Reshaping a nanobody against a CRM domain protein

The surface this nanobody covers is one face of a helix, where hydrophobic and acidic side chains lie together, bordered by loops bearing several basic residues. It belongs to a CRM domain-containing protein from an endosymbiont of Galathealinum brachiosum. All structures and binding effects described here are inferred by computation, not observed in experiments.

Target sequence: MPLSKPQMKHLVSLTHNLKAVIMIGQNGLTENILKELEIALDFHELVKIKIASGDKGTLNQIIEQLIHKTSAEKVKAIGKTLTLFRRNTQKPKIDLPKR

Starting nanobody: QVQLVESGGGLVQAGGTLKLSCAASGSIGEILLMAWYRQAPGKQRELVASIYFGGRKDYADSVKGRFTISKDNAENTLYLRMNSLKPEDTAVYYCKAVIYRSDRFEYYWGQGTQVTVSS

Modelled complex:
């Protein structure tokens, strides 16, 4: 079930104080980084990622790959920073407002 | 500091069953993932099975339907139940834990336990 507008707005508000826990360097998206992102999404649900890129095209390709491989929702993408959300239905962590 | 100690390895006939254990001790904190890896002679270490904080389980294709990963959170013990063992399952099996602490991931490995499957 997709996030409602109030739910997305709530998640966006949380990104302001969020620290990046995943760093993607100039070598791009690796299997180890994907494994770390899966672990982080499962535990935190809302994850900020820093992406060092040489150009805008490479940045956009990495973002598309991350979303595709994790099935996470894009919450915010500004500059070199991407924030993703994926609900853990077994052990939810973030309180979402009513739909 | 976290220590991981594997046990339950040994020699078993093809078609047999083994149950591996991995006890975690020390300053454990939040365990985000525990996993079993294995390394056969002359091969790279490979992921066998993992269990995430939320309970999601992933298996290598080669062991699906035969192996079961589980965790006892009260005792911080990871298990691998291996059914229908084959000679190609022969390897040293390693326990891995991923812990989130001080805004970073910390990685811990056990010393390994030998599993040998004879034909």
């Amino acid at each position: 079930m997709p996030l409602s507008k109030p739910q997305m707005k709530h998640l966006v508000s949380l990104t302001h104080n969020l620290k990046a826990v995943i760093m993607i360097g100039q070598n791009g998206l690796t299997e180890n980084i994907l494994k770390e992102l899966e672990i982080a999404l499962d535990f935190h649900e809302l994850v900020k990622i820093k992406i060092a890129s040489g150009d805008k095209g490479t940045l956009n390709q990495i973002i598309e790959q991350l979303i595709h491989k994790t099935s996470a929702e894009k919450v915010k993408a500004i500059g070199k920073t991407l924030t993703l959300f994926r609900r853990n239905t077994q052990k939810p962590k973030i309180d979402l407002p009513k739909r | 500091q976290v220590q991981l100690v594997e046990s339950g390895g040994g020699l078993v006939q093809a078609g047999g069953t083994l149950k591996l254990s991995c006890a975690a001790s020390g300053s454990i904190g939040e365990i985000l993932l525990m996993a079993w890896y294995r390394q056969a002679p002359g091969k790279q270490r490979e992921l066998v099975a993992s269990i995430y904080f939320g309970g999601r389980k992933d298996y290598a294709d080669s062991v699906k339907g035969r192996f079961t990963i589980s965790k006892d959170n009260a005792e911080n013990t990871l298990y691998l139940r291996m059914n229908s063992l084959k000679p190609e399952d022969t390897a040293v099996y390693y326990c891995k834990a991923v812990i989130y602490r001080s805004d970073r991931f910390e990685y811990y490995w056990g010393q390994g336990t030998q599993v040998t499957v004879s034909s």

Residues are numbered sequentially along each chain, without an antibody numbering scheme. The nanobody's three binding loops, CDR1, CDR2 and CDR3, all reach the target. Each variant is built from and compared with the parent, the best design up to that point. Substitutions are always in the binder, and the residues they touch are the target's.

The first variant changes Tyr100 to Trp in CDR3, where the tyrosine rests against Val21, Phe43 and His44. Predicted binding is greatly improved, and this variant becomes the parent. Tryptophan keeps the same three neighbors, so the gain probably comes from its larger ring system covering this mostly hydrophobic patch more fully.

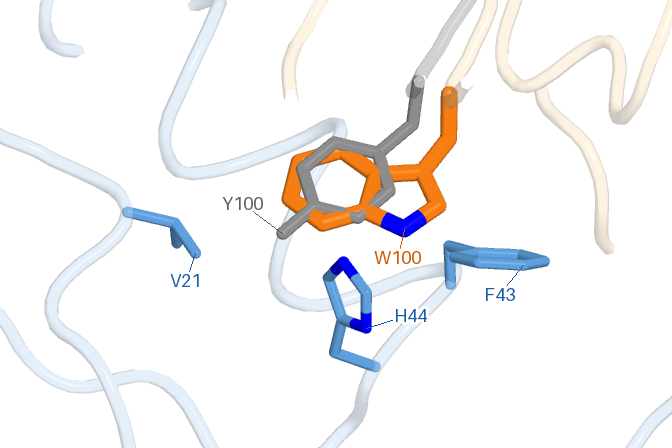
Tyr100 to Trp beside Val21, Phe43 and His44, with the old side chain gray, the new one orange and target residues blue. These views use one predicted model apiece and draw its polar contacts as dashes; some don't hold up in repeat predictions, and the text doesn't count them.

Next come Tyr52 to Ile in CDR2 and Asp103 to Tyr in CDR3. Tyr52 lies across Glu38, Ile39 and Asp42, while Asp103, initially salt-bridged to Lys19, only grazes it in this parent. The variant ranks far lower, with no reliable placement on the target. Losing the broad ring at 52 seems the likelier cause, but the two effects cannot be separated.

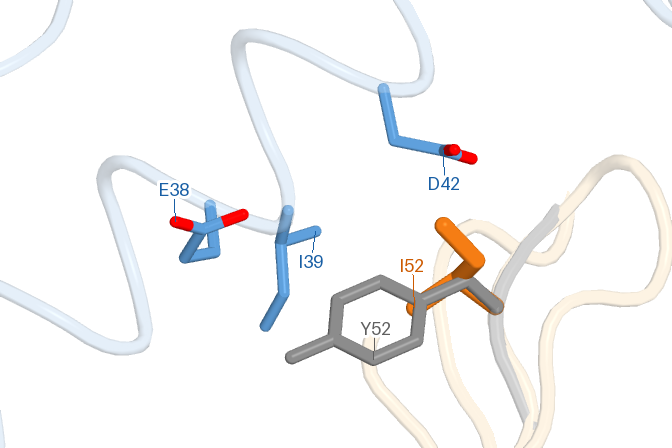
Tyr52 to Ile on the parent's pose, with Glu38, Ile39 and Asp42.

Another variant pairs Leu32 to Phe with Gly54 to Ala. Leu32, in CDR1, contacts Ile39 and Phe43, and the backbone of Gly54, in CDR2, hydrogen-bonds to Asp42. Predicted affinity is much lower, and the binder's position becomes uncertain. Both substitutions add bulk close to the helix, so crowding is plausible at either site.

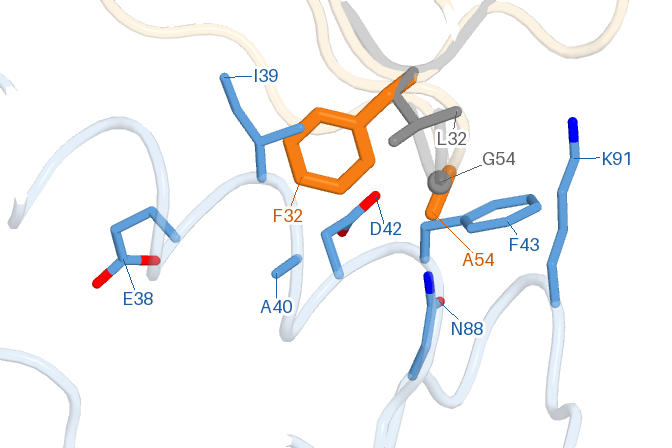
Leu32 to Phe and Gly54 to Ala on the parent's pose, near Ile39, Asp42 and Phe43.

Phe53 to Tyr is then combined with Trp100 to Tyr. Phe53, in CDR2, leans on Phe43 and Lys91 and makes backbone hydrogen bonds to Asp42 and Lys91; Trp100 covers Val21, Phe43 and His44. Predicted binding is reduced. Tyr53 preserves all of phenylalanine's contacts, whereas Tyr100 here misses Val21. Giving up the tryptophan probably explains the drop, consistent with the first variant.

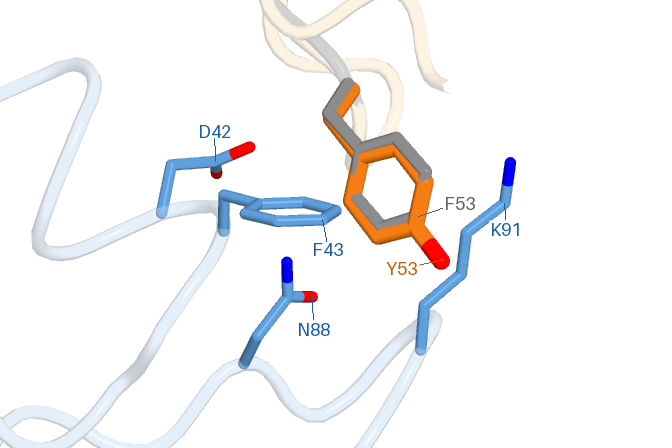
Phe53 to Tyr with Asp42, Phe43, Asn88 and Lys91.

Gly54 to Ser is tried alone, at the position whose backbone bonds to Asp42. It is predicted to diminish binding sharply, and no dependable pose emerges. Glycine permits backbone angles and close approaches that other residues find difficult, so the loop, as it sits in this parent, may not accommodate even a small side chain.

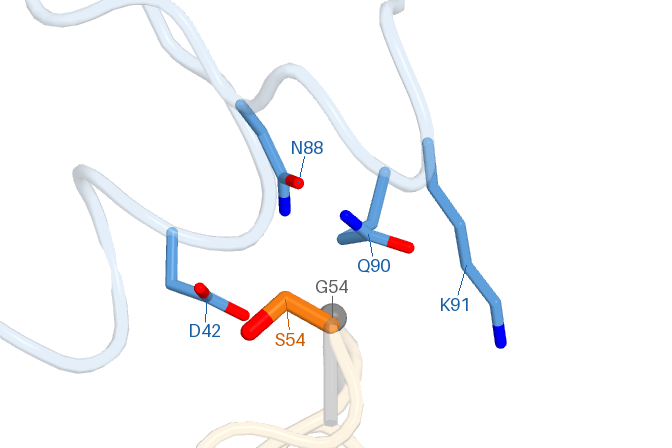
Gly54 to Ser on the parent's pose, with Asp42, Asn88, Gln90 and Lys91.

Tyr52 to Phe and Tyr107 to Phe each remove a hydroxyl. Tyr52 spans Glu38, Ile39 and Asp42, and Tyr107, in CDR3, hydrogen-bonds to Glu36. This pair ranks far below the parent. Phe52 retains its neighbors, but Phe107 cannot form the hydrogen bond and hardly reaches Glu36. That is the visible loss, although the hydroxyl at 52 may also matter beside two acidic residues.

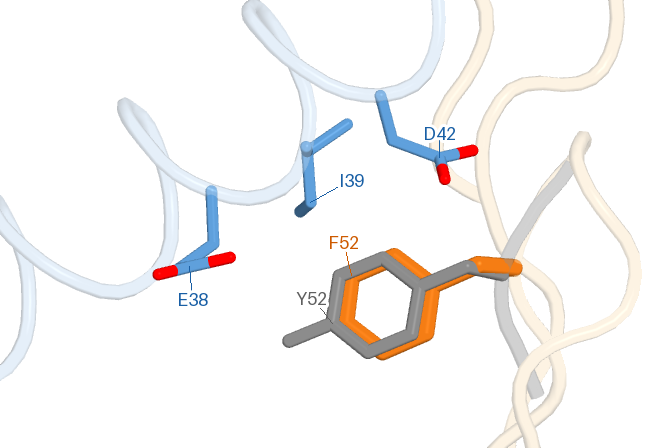
Tyr52 to Phe with Glu38, Ile39 and Asp42.

The next substitutions are Phe53 to Lys and Arg56 to Gln, both in CDR2. Phe53 sits against Phe43 and Lys91, while Arg56 forms a salt bridge with Glu38 but also approaches the like-charged Arg86. Predicted affinity is lower. The binder adopts a different pose, with Lys53 just brushing Ile39 and Gln56 against Phe43. Any relief from repulsion apparently fails to repay the lost ring and salt bridge.

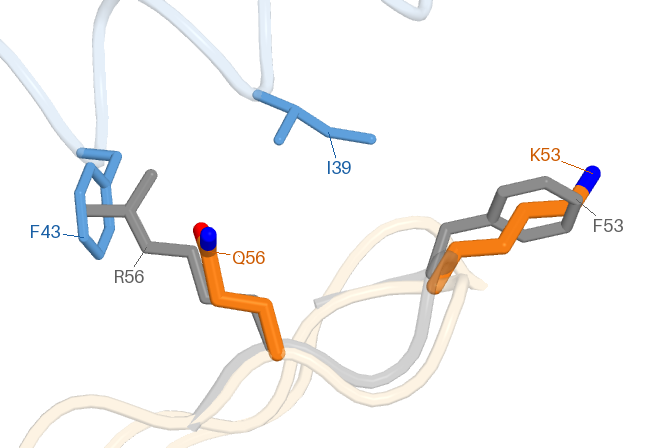
Phe53 to Lys and Arg56 to Gln near Ile39 and Phe43, with the parent overlaid on the variant's pose.

In CDR1, Leu32 to Trp is made together with Leu33 to Trp. Both leucines touch Ile39, and Leu32 also meets Phe43. Predicted binding is greatly reduced, and the complex has no convincing arrangement. Two bulky, rigid rings probably overfill the space around Ile39; what suits position 100 need not suit another hydrophobic site.

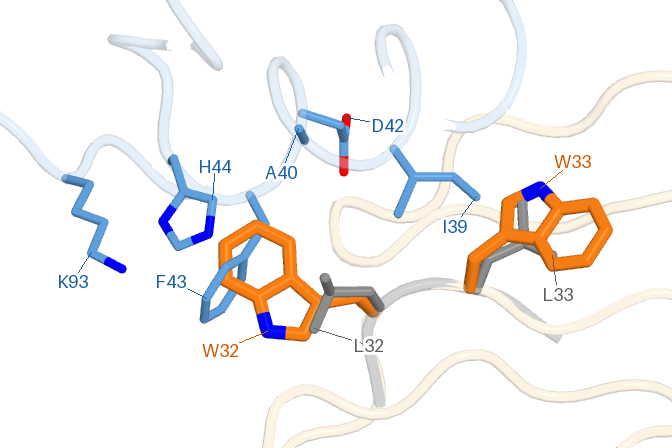
Leu32 to Trp and Leu33 to Trp on the parent's pose, near Ile39, Ala40 and Phe43.

Tyr52 to Val accompanies Phe53 to Tyr in the following variant. The original rings cover Glu38, Ile39 and Asp42 from position 52, and Phe43 and Lys91 from 53. The result ranks much lower and cannot be placed with confidence. Since Tyr53 has already proved compatible with the pose, suspicion falls on valine, which is probably too short to replace the tyrosine.

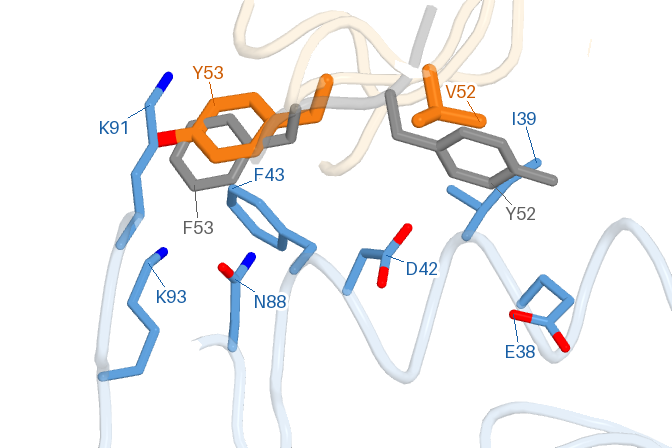
Tyr52 to Val and Phe53 to Tyr near Glu38, Ile39, Asp42, Phe43 and Lys91.

Leu32 to Phe with Phe53 to Leu exchanges two side chains that both contact Phe43, with Leu32 also touching Ile39 and Phe53 touching Lys91. The exchange is predicted to diminish binding severely. The binder relocates, putting Phe32 against Glu64, Gln65 and His68 and leaving Leu53 without a stable partner. Overall hydrophobicity is the same, which suggests that the placement of each shape is what counts.

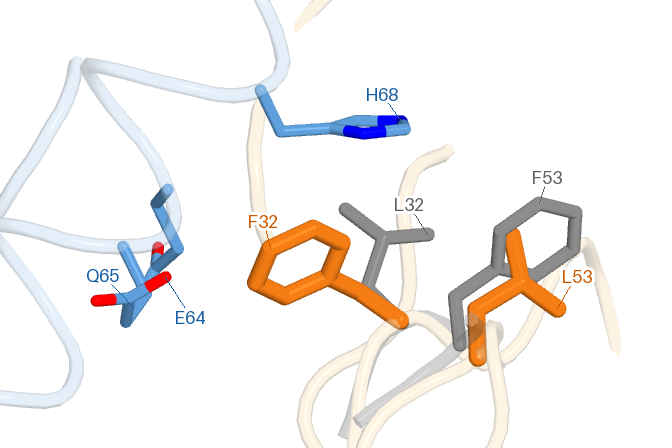
Leu32 to Phe and Phe53 to Leu, with Glu64, Gln65 and His68 drawn and the parent overlaid on the variant's pose.

Tyr52 to Asn and Gly54 to Leu alter two residues that meet Asp42, one through packing and the other through its backbone. Predicted affinity falls far below the parent's, with no settled pose. Asparagine offers less surface to Ile39, and leucine may crowd the loop against the target; either could be responsible.

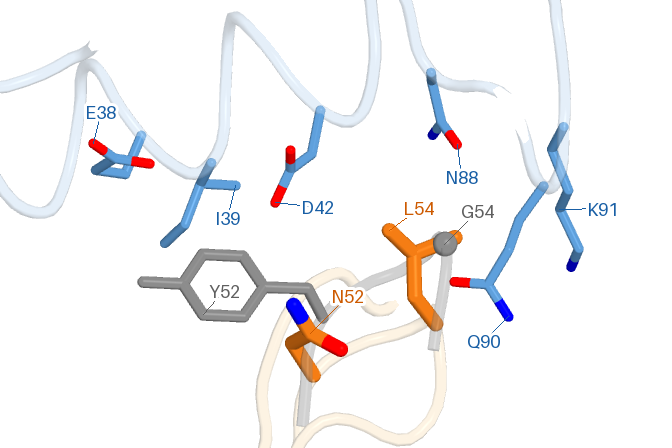
Tyr52 to Asn and Gly54 to Leu near Glu38, Ile39, Asp42 and Lys91.

Gly54 to Ser is now paired with Trp100 to Leu, changing the residue bonded to Asp42 and the ring over Val21, Phe43 and His44. The variant ranks far lower and lacks a trustworthy pose. Leucine would likely cover less of that patch, but serine alone has the same outcome in this parent, so little can be concluded about position 100.

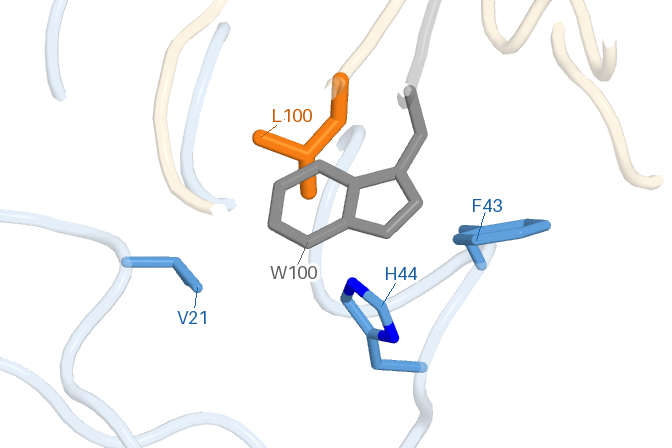
Trp100 to Leu with Val21, Phe43 and His44.

Phe53 to Arg and Arg56 to Asn replace the ring against Phe43 and Lys91 and the salt bridge to Glu38. Predicted binding is strongly reduced. In a changed pose, Arg53 forms a salt bridge with Glu36, hydrogen-bonds to the target's Asn32 and contacts Ile39 and the like-charged Lys35, while Asn56 finds no lasting contact. These new interactions seem a poor trade for the original CDR2 arrangement.

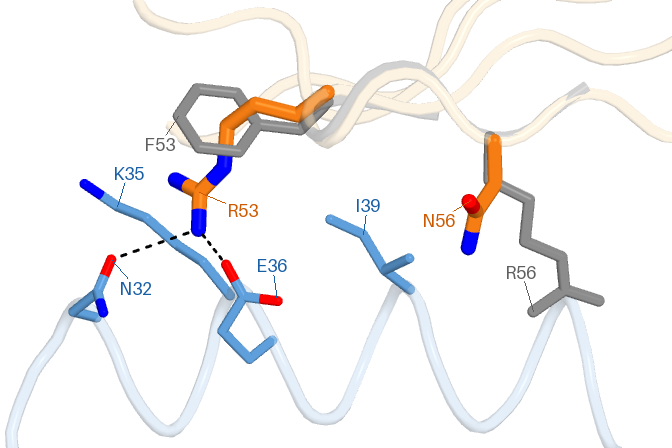
Phe53 to Arg and Arg56 to Asn near Asn32, Lys35, Glu36 and Ile39, with the parent overlaid on the variant's pose.

Leu32 to Met is combined with Phe53 to Tyr. The leucine contacts Ile39 and Phe43; the phenylalanine contacts Phe43 and Lys91, with backbone bonds to Asp42 and Lys91. Together they are predicted to boost binding, and this variant becomes the parent. Both positions keep their partners, while the binder's Phe105 shifts from Ala40 toward Glu36. Flexible methionine may fit more closely, and tyrosine's hydroxyl may suit the polar rim, but the contacts do not show which helps.

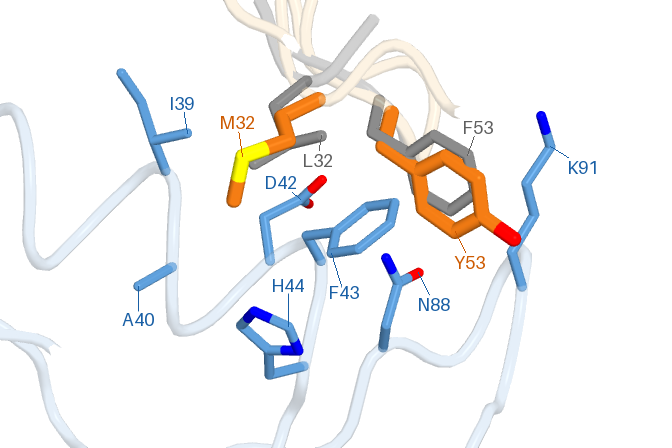
Leu32 to Met and Phe53 to Tyr near Ile39, Asp42, Phe43 and Lys91.

From this parent come Tyr52 to Phe and Tyr53 to Trp, altering the ring over Glu38, Ile39 and Asp42 and the ring against Phe43 and Lys91. Predicted affinity is much lower, and the pose is no longer well defined. Phe52 held its place in an earlier variant, so tryptophan may be too large at 53, though the missing hydroxyl at 52 could contribute.

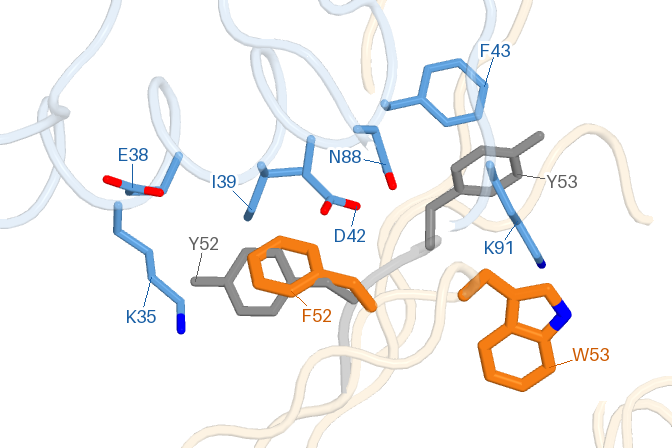
Tyr52 to Phe and Tyr53 to Trp on the parent's pose, near Glu38, Ile39, Asp42, Phe43 and Lys91.

Met32 to Leu and Tyr53 to Arg change the residues lying between Ile39 and Phe43 and between Phe43 and Lys91, respectively. This combination ranks far lower, without a credible pose. Leucine served in earlier parents, making arginine the stronger suspect: it removes an aromatic partner for Phe43 and would bring positive charge near Lys91.

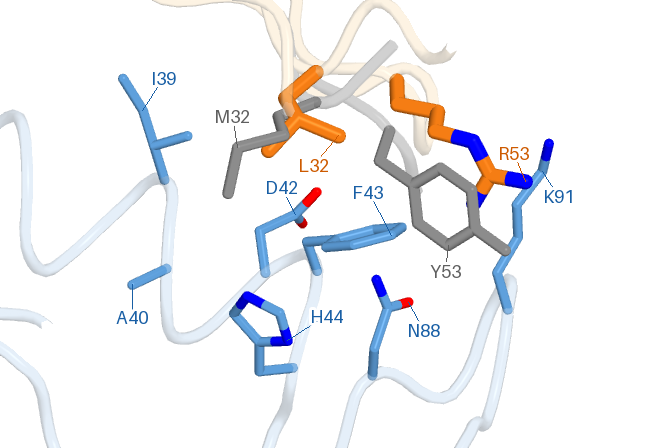
Met32 to Leu and Tyr53 to Arg near Ile39, Asp42, Phe43 and Lys91.

Tyr52 to Glu is a single substitution of the ring spanning Glu38, Ile39 and Asp42. Predicted binding is greatly reduced, and the binder finds no clear position. A carboxylate between two acidic target residues would probably be repelled, besides covering Ile39 poorly.

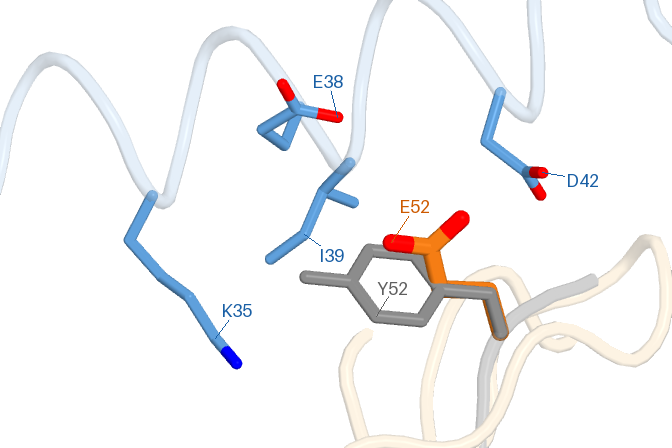
Tyr52 to Glu on the parent's pose, with Lys35, Glu38, Ile39 and Asp42.

Gly54 to Ser is then joined by Phe105 to Met. Gly54 bonds to Asp42 through its backbone, and Phe105, in CDR3, rests against Ile22 and Glu36. Predicted affinity is higher, and the variant is carried forward. Ser54 keeps the backbone bond and adds a side-chain hydrogen bond to Asp42, while Met105 contacts Val21, Glu36 and Ile39. Serine alone ranked far lower in the earlier parent, so its fit probably depends on Met32, Tyr53 or Met105. Neither new substitution can be credited by itself.

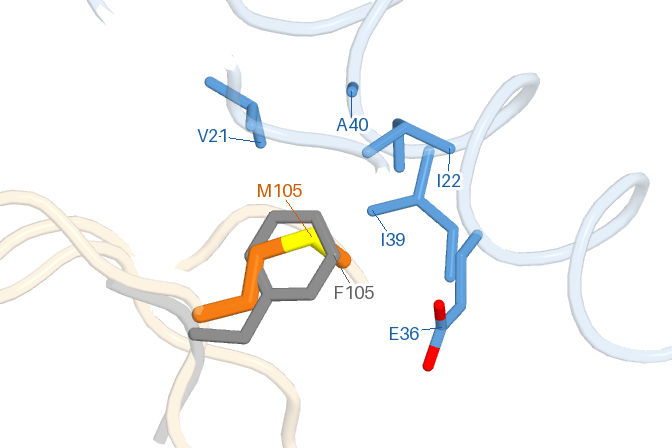
Phe105 to Met with Val21, Ile22, Glu36, Ile39 and Ala40.

That variant is the best overall. It carries Met32, Tyr53, Ser54, Trp100 and Met105, has a confidently modelled interface and ranks far higher than the starting nanobody.

Final nanobody: QVQLVESGGGLVQAGGTLKLSCAASGSIGEIMLMAWYRQAPGKQRELVASIYYSGRKDYADSVKGRFTISKDNAENTLYLRMNSLKPEDTAVYYCKAVIWRSDRMEYYWGQGTQVTVSS

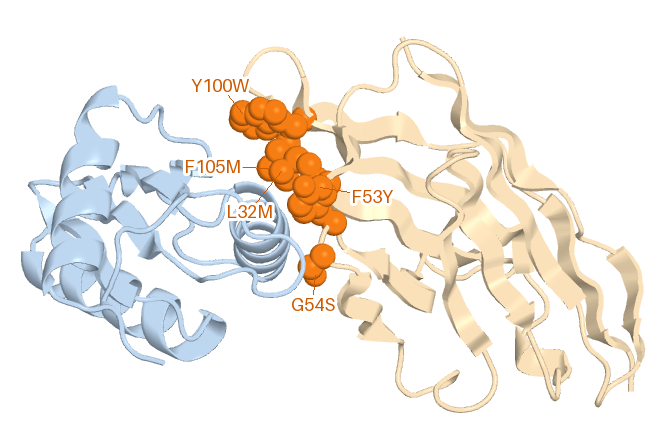
The final complex, with the target pale blue, the binder pale orange and side chains differing from the start shown as orange spheres.

The predictions favor a binder that surrounds the target's Ile39 and Phe43 with well-fitted hydrophobic side chains. Binder Trp100, over Val21, Phe43 and His44, is the one gain traced to a single substitution. Flexible methionines at 32 and 105, with Leu33 and Val98, enclose Ile39. Position 52 favors tyrosine lying along the helix, and 53 favors tyrosine or phenylalanine against Phe43 and Lys91.

The target's acidic residues call for polar partners: Tyr107 for Glu36, Arg56 for Glu38, and the backbone at 53 and 54 for Asp42. Position 54 should stay small, with serine favored only in the final design's surroundings. The predictions argue against short or acidic side chains at 52, basic ones at 53, bulky rings at 32 and 33, and loss of the hydroxyls at 52 and 107, although most of these warnings rest on paired substitutions.